The target is SpoVG, a putative bacterial septation protein. The modelled site is a largely helical surface of mixed acidic and hydrophobic residues, bordered by strands and a loop.

Target sequence: MTITDVRVRKITKEGKMKAVVSITLDEEFVVHDIKVIEGEKGLFIAMPSRRASDGEYRDIAHPINTGTRGRIQQMILDAYEKAVMQETEDMEEIEDVEETANREEAE

Starting nanobody: QLQLVESGGGLVQAGGSMRLSCAASRNVALMLVGWHRQAPGKQRELVAKIILKRTRYADSVKGRFTISRDNTKNTVYLQMNSLKVEDTAVYYCAARDPGAKDYYWGQGTQVTVSS

A model of the two together, with the target as the first chain:
Amino acid sequence: MTITDVRVRKITKEGKMKAVVSITLDEEFVVHDIKVIEGEKGLFIAMPSRRASDGEYRDIAHPINTGTRGRIQQMILDAYEKAVMQETEDMEEIEDVEETANREEAE
Amino acid sequence: QLQLVESGGGLVQAGGSMRLSCAASRNVALMLVGWHRQAPGKQRELVAKIILKRTRYADSVKGRFTISRDNTKNTVYLQMNSLKVEDTAVYYCAARDPGAKDYYWGQGTQVTVSS
Repeated sequence: MTITDVRVRKITKEGKMKAVVSITLDEEFVVHDIKVIEGEKGLFIAMPSRRASDGEYRDIAHPINTGTRGRIQQMILDAYEKAVMQETEDMEEIEDVEETANREEAE
Repeated sequence: QLQLVESGGGLVQAGGSMRLSCAASRNVALMLVGWHRQAPGKQRELVAKIILKRTRYADSVKGRFTISRDNTKNTVYLQMNSLKVEDTAVYYCAARDPGAKDYYWGQGTQVTVSS
């Protein structure tokens, strides 16, 4: 099983949920609603889940071994790092323009 | 509330090396942290930035400068090698939460490279 695409759909600033991600498997299958979560030991992923009738949350889709889970997590966290870096570059460009305009107005 | 304090600046001869430190008042491990600089009469420009393990550098400093951090000390470093007179500027540490608009800025540290 090969992860052929990772897409960061949303980056959030508030709370422990930091991003929503989709992955594509073997160019044929997509898993949506994977979340990047801030835990005590850093970032980890949560697979999409649903609350069952007994009140417990159960994953709808998940890796079934530790090696596969670790590989998926690392690829998603790498994609998150790239997305944050790109978002920041875009924001810095906008902020530089706004800061310059504000200084010119104050003068 | 986050406070950033830069240190390690000063006078250095061209070709020399210097390391800047940015001490944060709290954990910045999940923040984007970077170094910016402003030379007299010029706009502030990005030098280097880091988020988690990923880094980016301005073209003018690639291969000469290295950004790194020690999360146990809440400190981010800028190692500057092969310094040029053109690197003379006030260097600022900046940090931002992913997805947020606003930066936290330090007060800056002067770096002067003499020929």

Numbering is sequential along each chain, not by an antibody scheme. All structures and outcomes are computed predictions, unconfirmed by experiment. Each step alters the reference, the best design so far, and is compared with it. Swapped residues belong to the binder, and the residues they touch belong to the target.

Problem 1. R56 in CDR2 rests against M85 and forms a salt bridge with E89. In which direction does R56G push predicted binding?

Solution. Downward, with no reliable pose. Lost contacts or glycine's flexible backbone may be responsible.

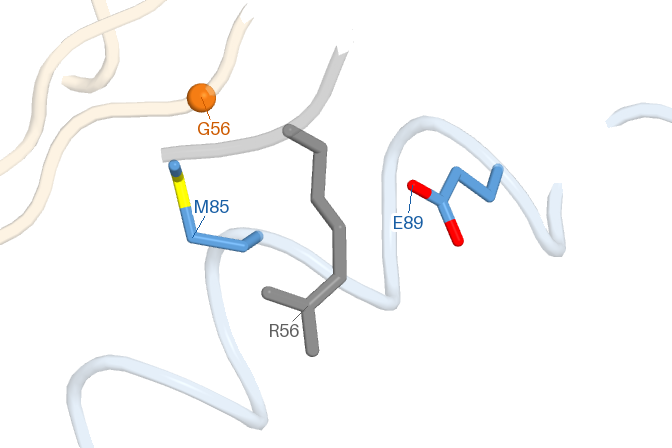
R56G beside target M85 and E89, with the old side chain gray, the new residue orange and the target's residues blue. Only one of the repeated predictions is pictured each time, with dashes for its possible hydrogen bonds; a bond that most other predictions lack is treated as absent in the text.

Problem 2. R54 in CDR2 pairs with D78 and touches E81, M85 and the like-charged K82. What would you expect R54Y to do to binding?

Solution. Probably weaken it. The pose is uncertain, but a rigid ring may fit this charged patch poorly.

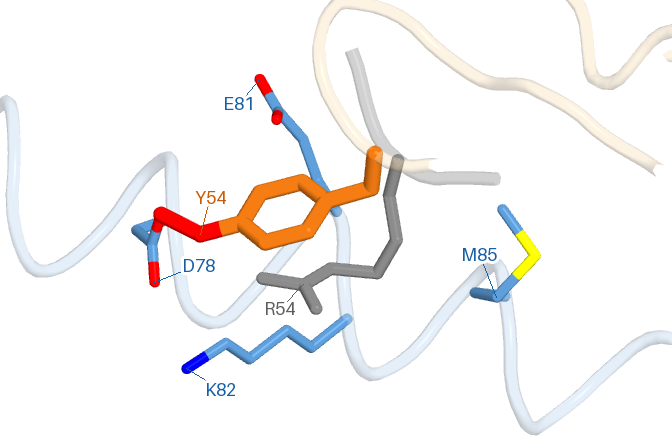
R54Y beside target D78, E81, K82 and M85.

Problem 3. V28 in CDR1 has no steady partner, while R56 meets M85 and E89. How would you rate V28I+R56A?

Solution. Beneficial, by prediction, and both swaps carry forward. I28 makes no lasting contact, A56 grazes M85, and binder K49 loses its salt bridge to E92. These contacts do not explain the gain, and neither swap can be credited alone.

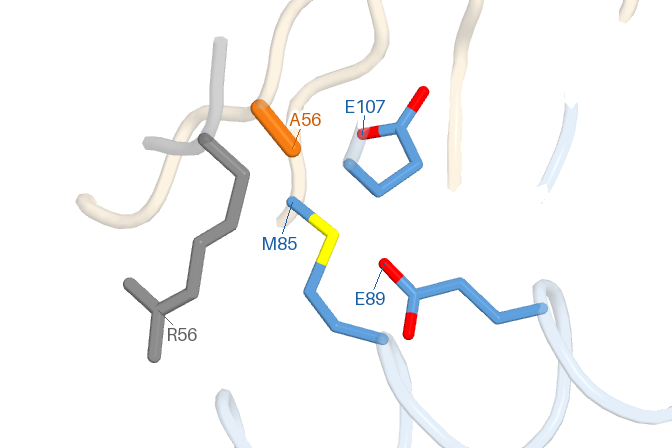
R56A beside target M85, E89 and E107.

Problem 4. D97 in CDR3 only brushes K13. How would you characterise the impact of D97P on the bound state?

Solution. The modelled complex is greatly destabilised and has no dependable pose. With so little contact to lose, proline may be distorting the loop.

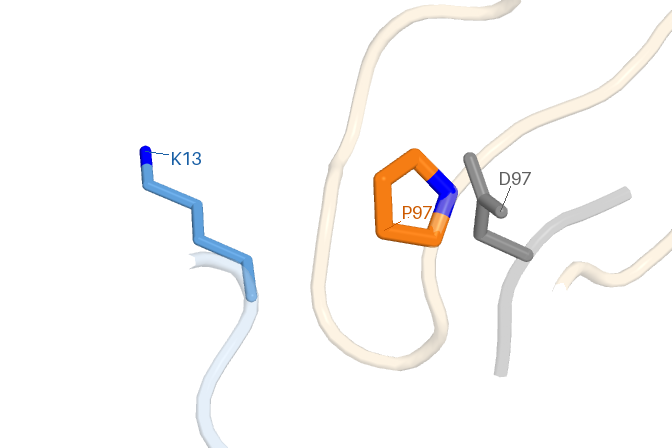
D97P beside target K13.

Problem 5. K49 in CDR2 lies against M85. Which way does K49F move predicted binding?

Solution. Sharply downward, leaving the placement unclear. A wholly nonpolar ring may be ill suited to the acidic surroundings.

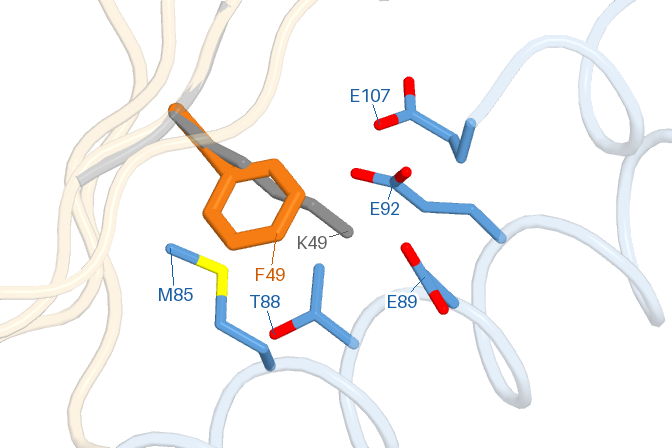
K49F overlaid on the earlier pose, with target M85, T88, E89, E92 and E107.

Problem 6. L30 in CDR1 touches E38 and L43, while L52 in CDR2 touches L43, Y80 and E81. What do you expect from L30G+L52F?

Solution. Much weaker predicted binding, without a settled pose. Glycine may leave a gap or phenylalanine may crowd its neighbours, but the effects cannot be separated.

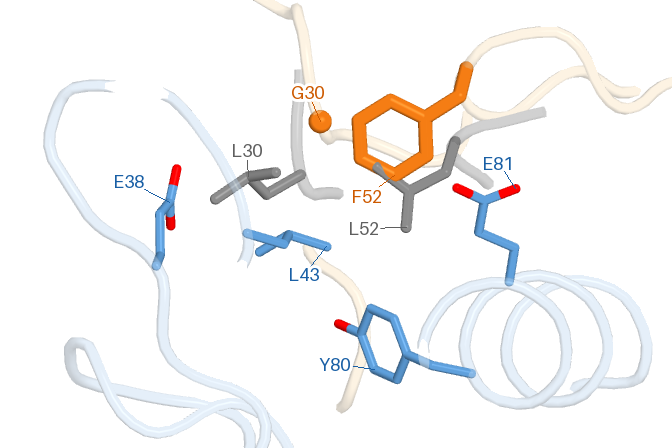
L30G+L52F beside target E38, L43, Y80 and E81.

Problem 7. P98 in CDR3 sits against Y80 and V84. How does P98H rate as a modification?

Solution. Very harmful, by prediction, and no clear pose emerges. Proline probably both shapes the loop and fits compactly against the helix.

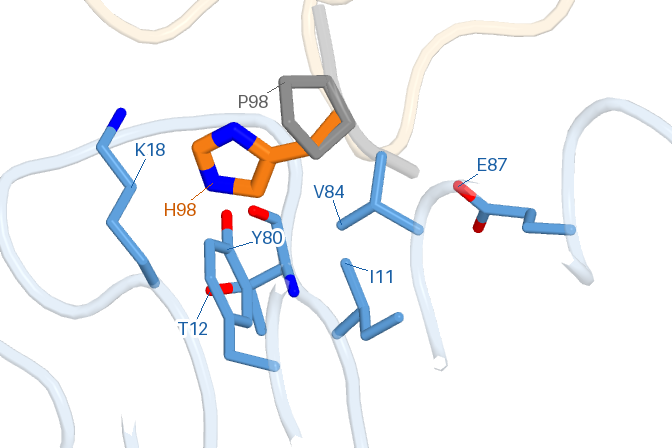
P98H overlaid on the earlier pose, with target I11, T12, K18, Y80, V84 and E87.

Problem 8. Y103 in CDR3 hydrogen-bonds to E92 in the starting design but has no steady partner in the reference. How does Y103A affect the bound state?

Solution. It is predicted to be stabilised, and A103 joins the reference. Alanine also lacks a steady partner, so the contacts leave this gain unexplained.

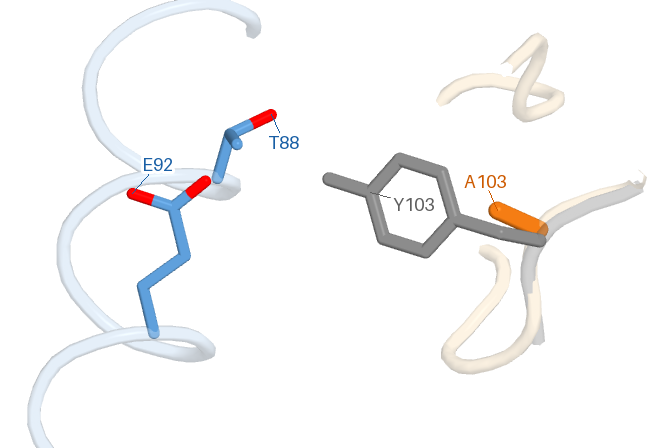
Y103A beside target T88 and E92.

Problem 9. K49 now touches M85, hydrogen-bonds to its backbone and pairs with E89. R54 forms salt bridges with D78 and E81 and touches K82 and M85. In which direction does K49F+R54N push predicted binding?

Solution. Far downward, with no trustworthy pose. K49F is damaging alone in step 5, so this says little about R54N.

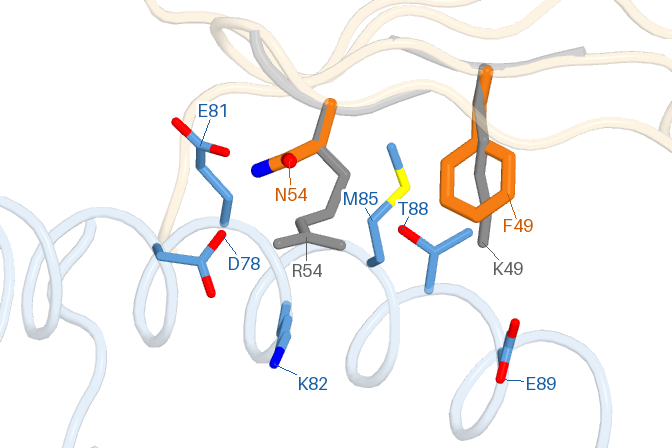
K49F+R54N overlaid on the earlier pose, with target D78, E81, K82, M85, T88 and E89.

Problem 10. I51 in CDR2 nestles among E81, V84 and M85. What would you expect I51Q to do, if anything?

Solution. Probably weaken binding greatly. The pose is unresolved, but a polar amide is likely a poor partner for valine and methionine.

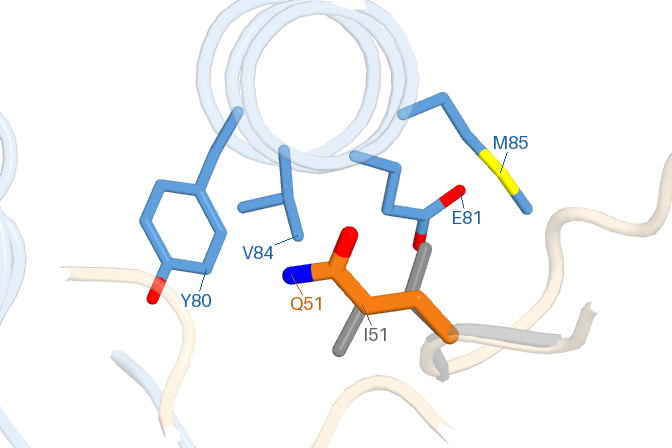
I51Q overlaid on the earlier pose, with target Y80, E81, V84 and M85.

Problem 11. L52 contacts L43, Y80 and E81. How would you rate L52N?

Solution. Harmful to predicted binding. N52 touches and hydrogen-bonds to E81 but leaves L43 and Y80, while binder L32 and A56 lose M85. The new bond apparently cannot repay the lost packing.

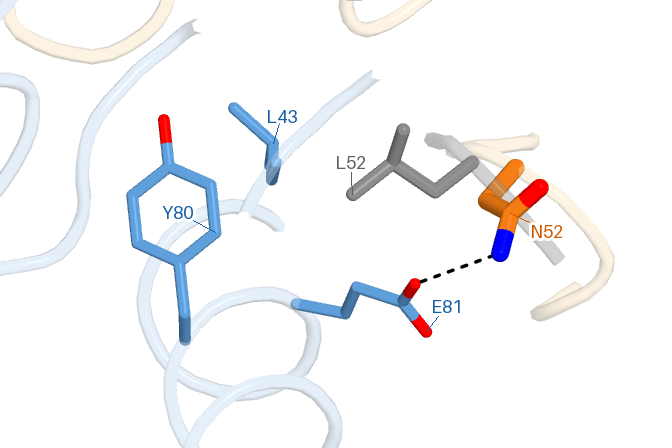
L52N beside target L43, Y80 and E81.

Problem 12. I51 still meets E81, V84 and M85. How would you characterise the impact of I51F?

Solution. The modelled bound state is stabilised, making this the reference. F51 keeps those partners and reaches Y80, although binder L52 loses Y80 and binder L32 and A56 lose M85. The larger ring plausibly fills the hydrophobic patch better.

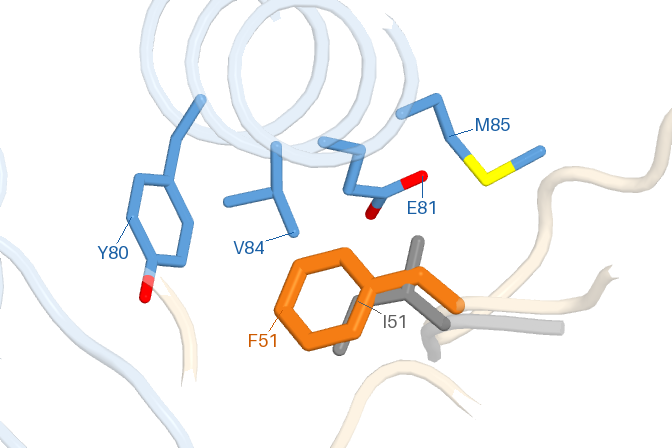
I51F beside target Y80, E81, V84 and M85.

Problem 13. R54 pairs with D78 and lies against E81, K82 and M85. Which way does R54S push predicted binding?

Solution. Upward, and the swap is kept. S54 touches E81 and M85 and hydrogen-bonds to E81 through both side chain and backbone. Binder K53 gains a backbone hydrogen bond to E81 too. Serine may let the loop settle closer while relieving repulsion from target K82.

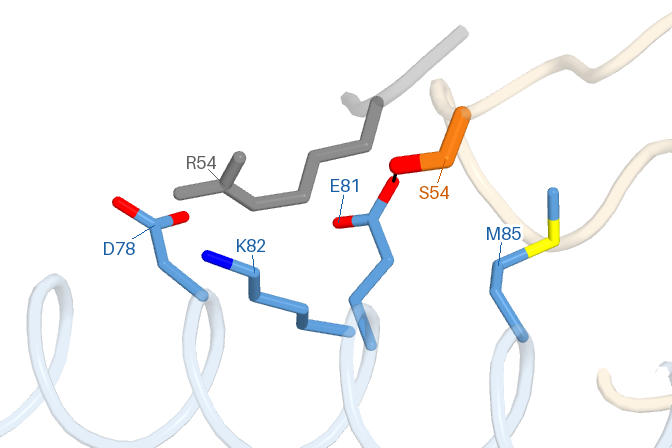
R54S beside target D78, E81, K82 and M85.

Problem 14. F51 rests against Y80, E81, V84 and M85. What do you expect F51Y to do to binding?

Solution. Weaken it greatly, by prediction. Y51 touches the same residues, so the contacts do not explain the drop. Burying a hydroxyl without a partner is one possible cost.

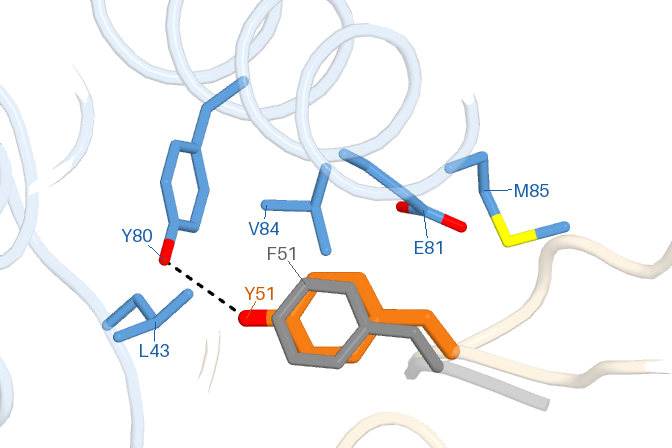
F51Y beside target L43, Y80, E81, V84 and M85.

Problem 15. L32 in CDR1 touches T88, and F51 covers Y80, E81, V84 and M85. How does L32R+F51Q rate?

Solution. Very harmful to modelled binding, with the pose in doubt. Glutamine at 51 also fares badly in step 10, and arginine's share is unknown.

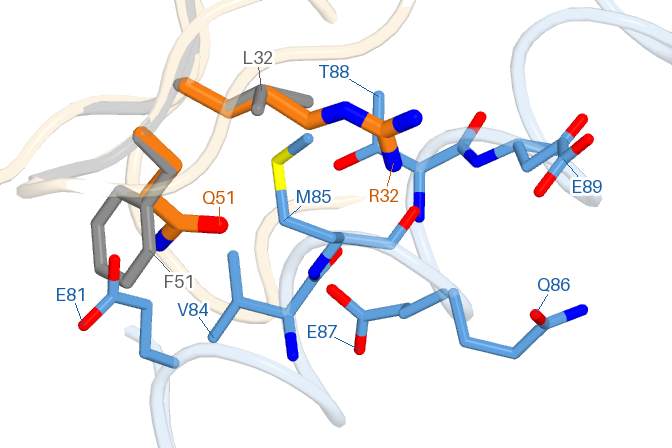
L32R+F51Q overlaid on the earlier pose, with target E81, V84, M85, Q86, E87, T88 and E89.

Problem 16. F51 has the same partners, and G99 in CDR3 makes a backbone hydrogen bond to E87. What is the impact of F51N+G99W on the bound state?

Solution. It is predicted to be strongly destabilised, with no reliable arrangement. Asparagine may forfeit hydrophobic packing, tryptophan may crowd the loop, or both.

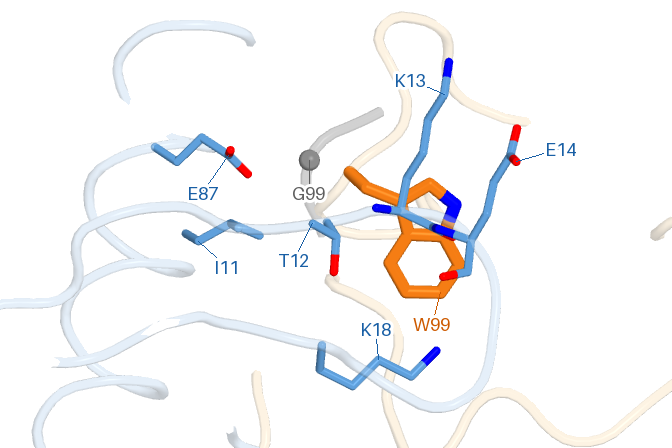
G99W overlaid on the earlier pose, with target I11, T12, K13, E14, K18 and E87.

Problem 17. K49 touches M85 and E89 and hydrogen-bonds to the M85 backbone. In which direction does K49Y push predicted binding?

Solution. It stays about level, and the reference keeps K49. Y49 preserves the hydrogen bond and touches M85, T88 and I94, while binder F51 loses M85. Lysine and tyrosine can donate this bond and phenylalanine cannot, which may explain the contrast with K49F, although the references differ.

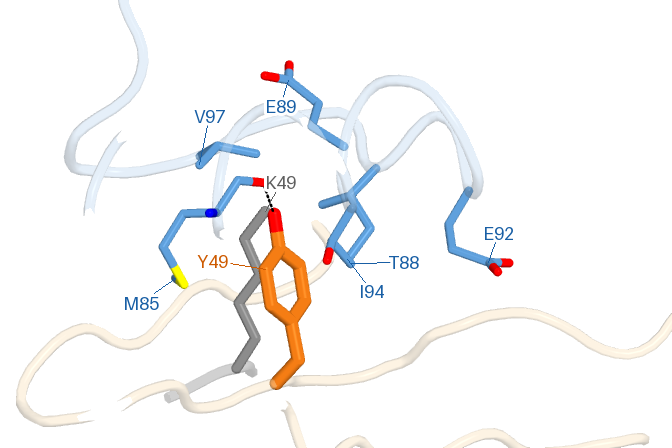
K49Y beside target M85, T88, E89, E92, I94 and V97.

The best design is that of step 13, carrying V28I+I51F+R54S+R56A+Y103A, and its predicted binding is far better than that of the start.

Final sequence: QLQLVESGGGLVQAGGSMRLSCAASRNIALMLVGWHRQAPGKQRELVAKIFLKSTAYADSVKGRFTISRDNTKNTVYLQMNSLKVEDTAVYYCAARDPGAKDAYWGQGTQVTVSS

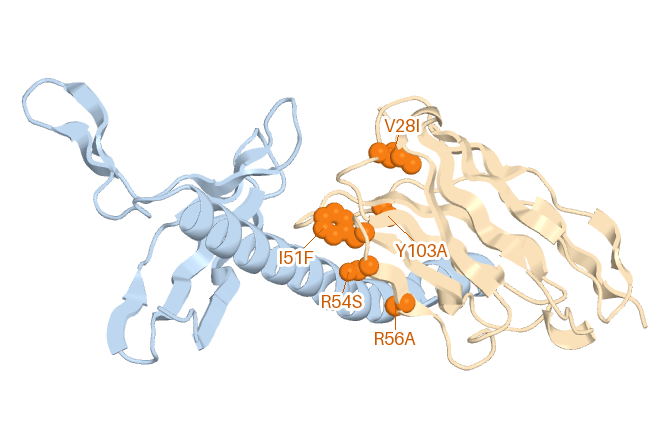
The final complex, with the target pale blue, the binder pale orange and side chains that differ from the start as orange spheres.

Against SpoVG, the predictions favour a CDR2 fitted closely to the target's helix. Binder position 51 prefers a nonpolar side chain, with phenylalanine the best of those tried against target Y80, V84 and M85. Around it, they favour leucine over asparagine at 52, a small hydrogen-bonding serine at 54 facing target E81, and a donor such as lysine or tyrosine at 49 for the target's M85 backbone.

The other loops support this core. Binder L30 meets target E38 and L43, binder L32 meets T88, and binder R96, P98 and G99 together engage target V84, E87 and T88. Alanine serves at binder positions 56 and 103, so not every salt bridge or hydrogen bond needs preserving.

The predictions disfavour glutamine or tyrosine at binder position 51, phenylalanine at 49, tyrosine at 54, glycine at 56, proline at 97 and histidine at 98. Although the site is acidic, they appear to reward close packing and well-placed hydrogen bonds more than positive charge alone.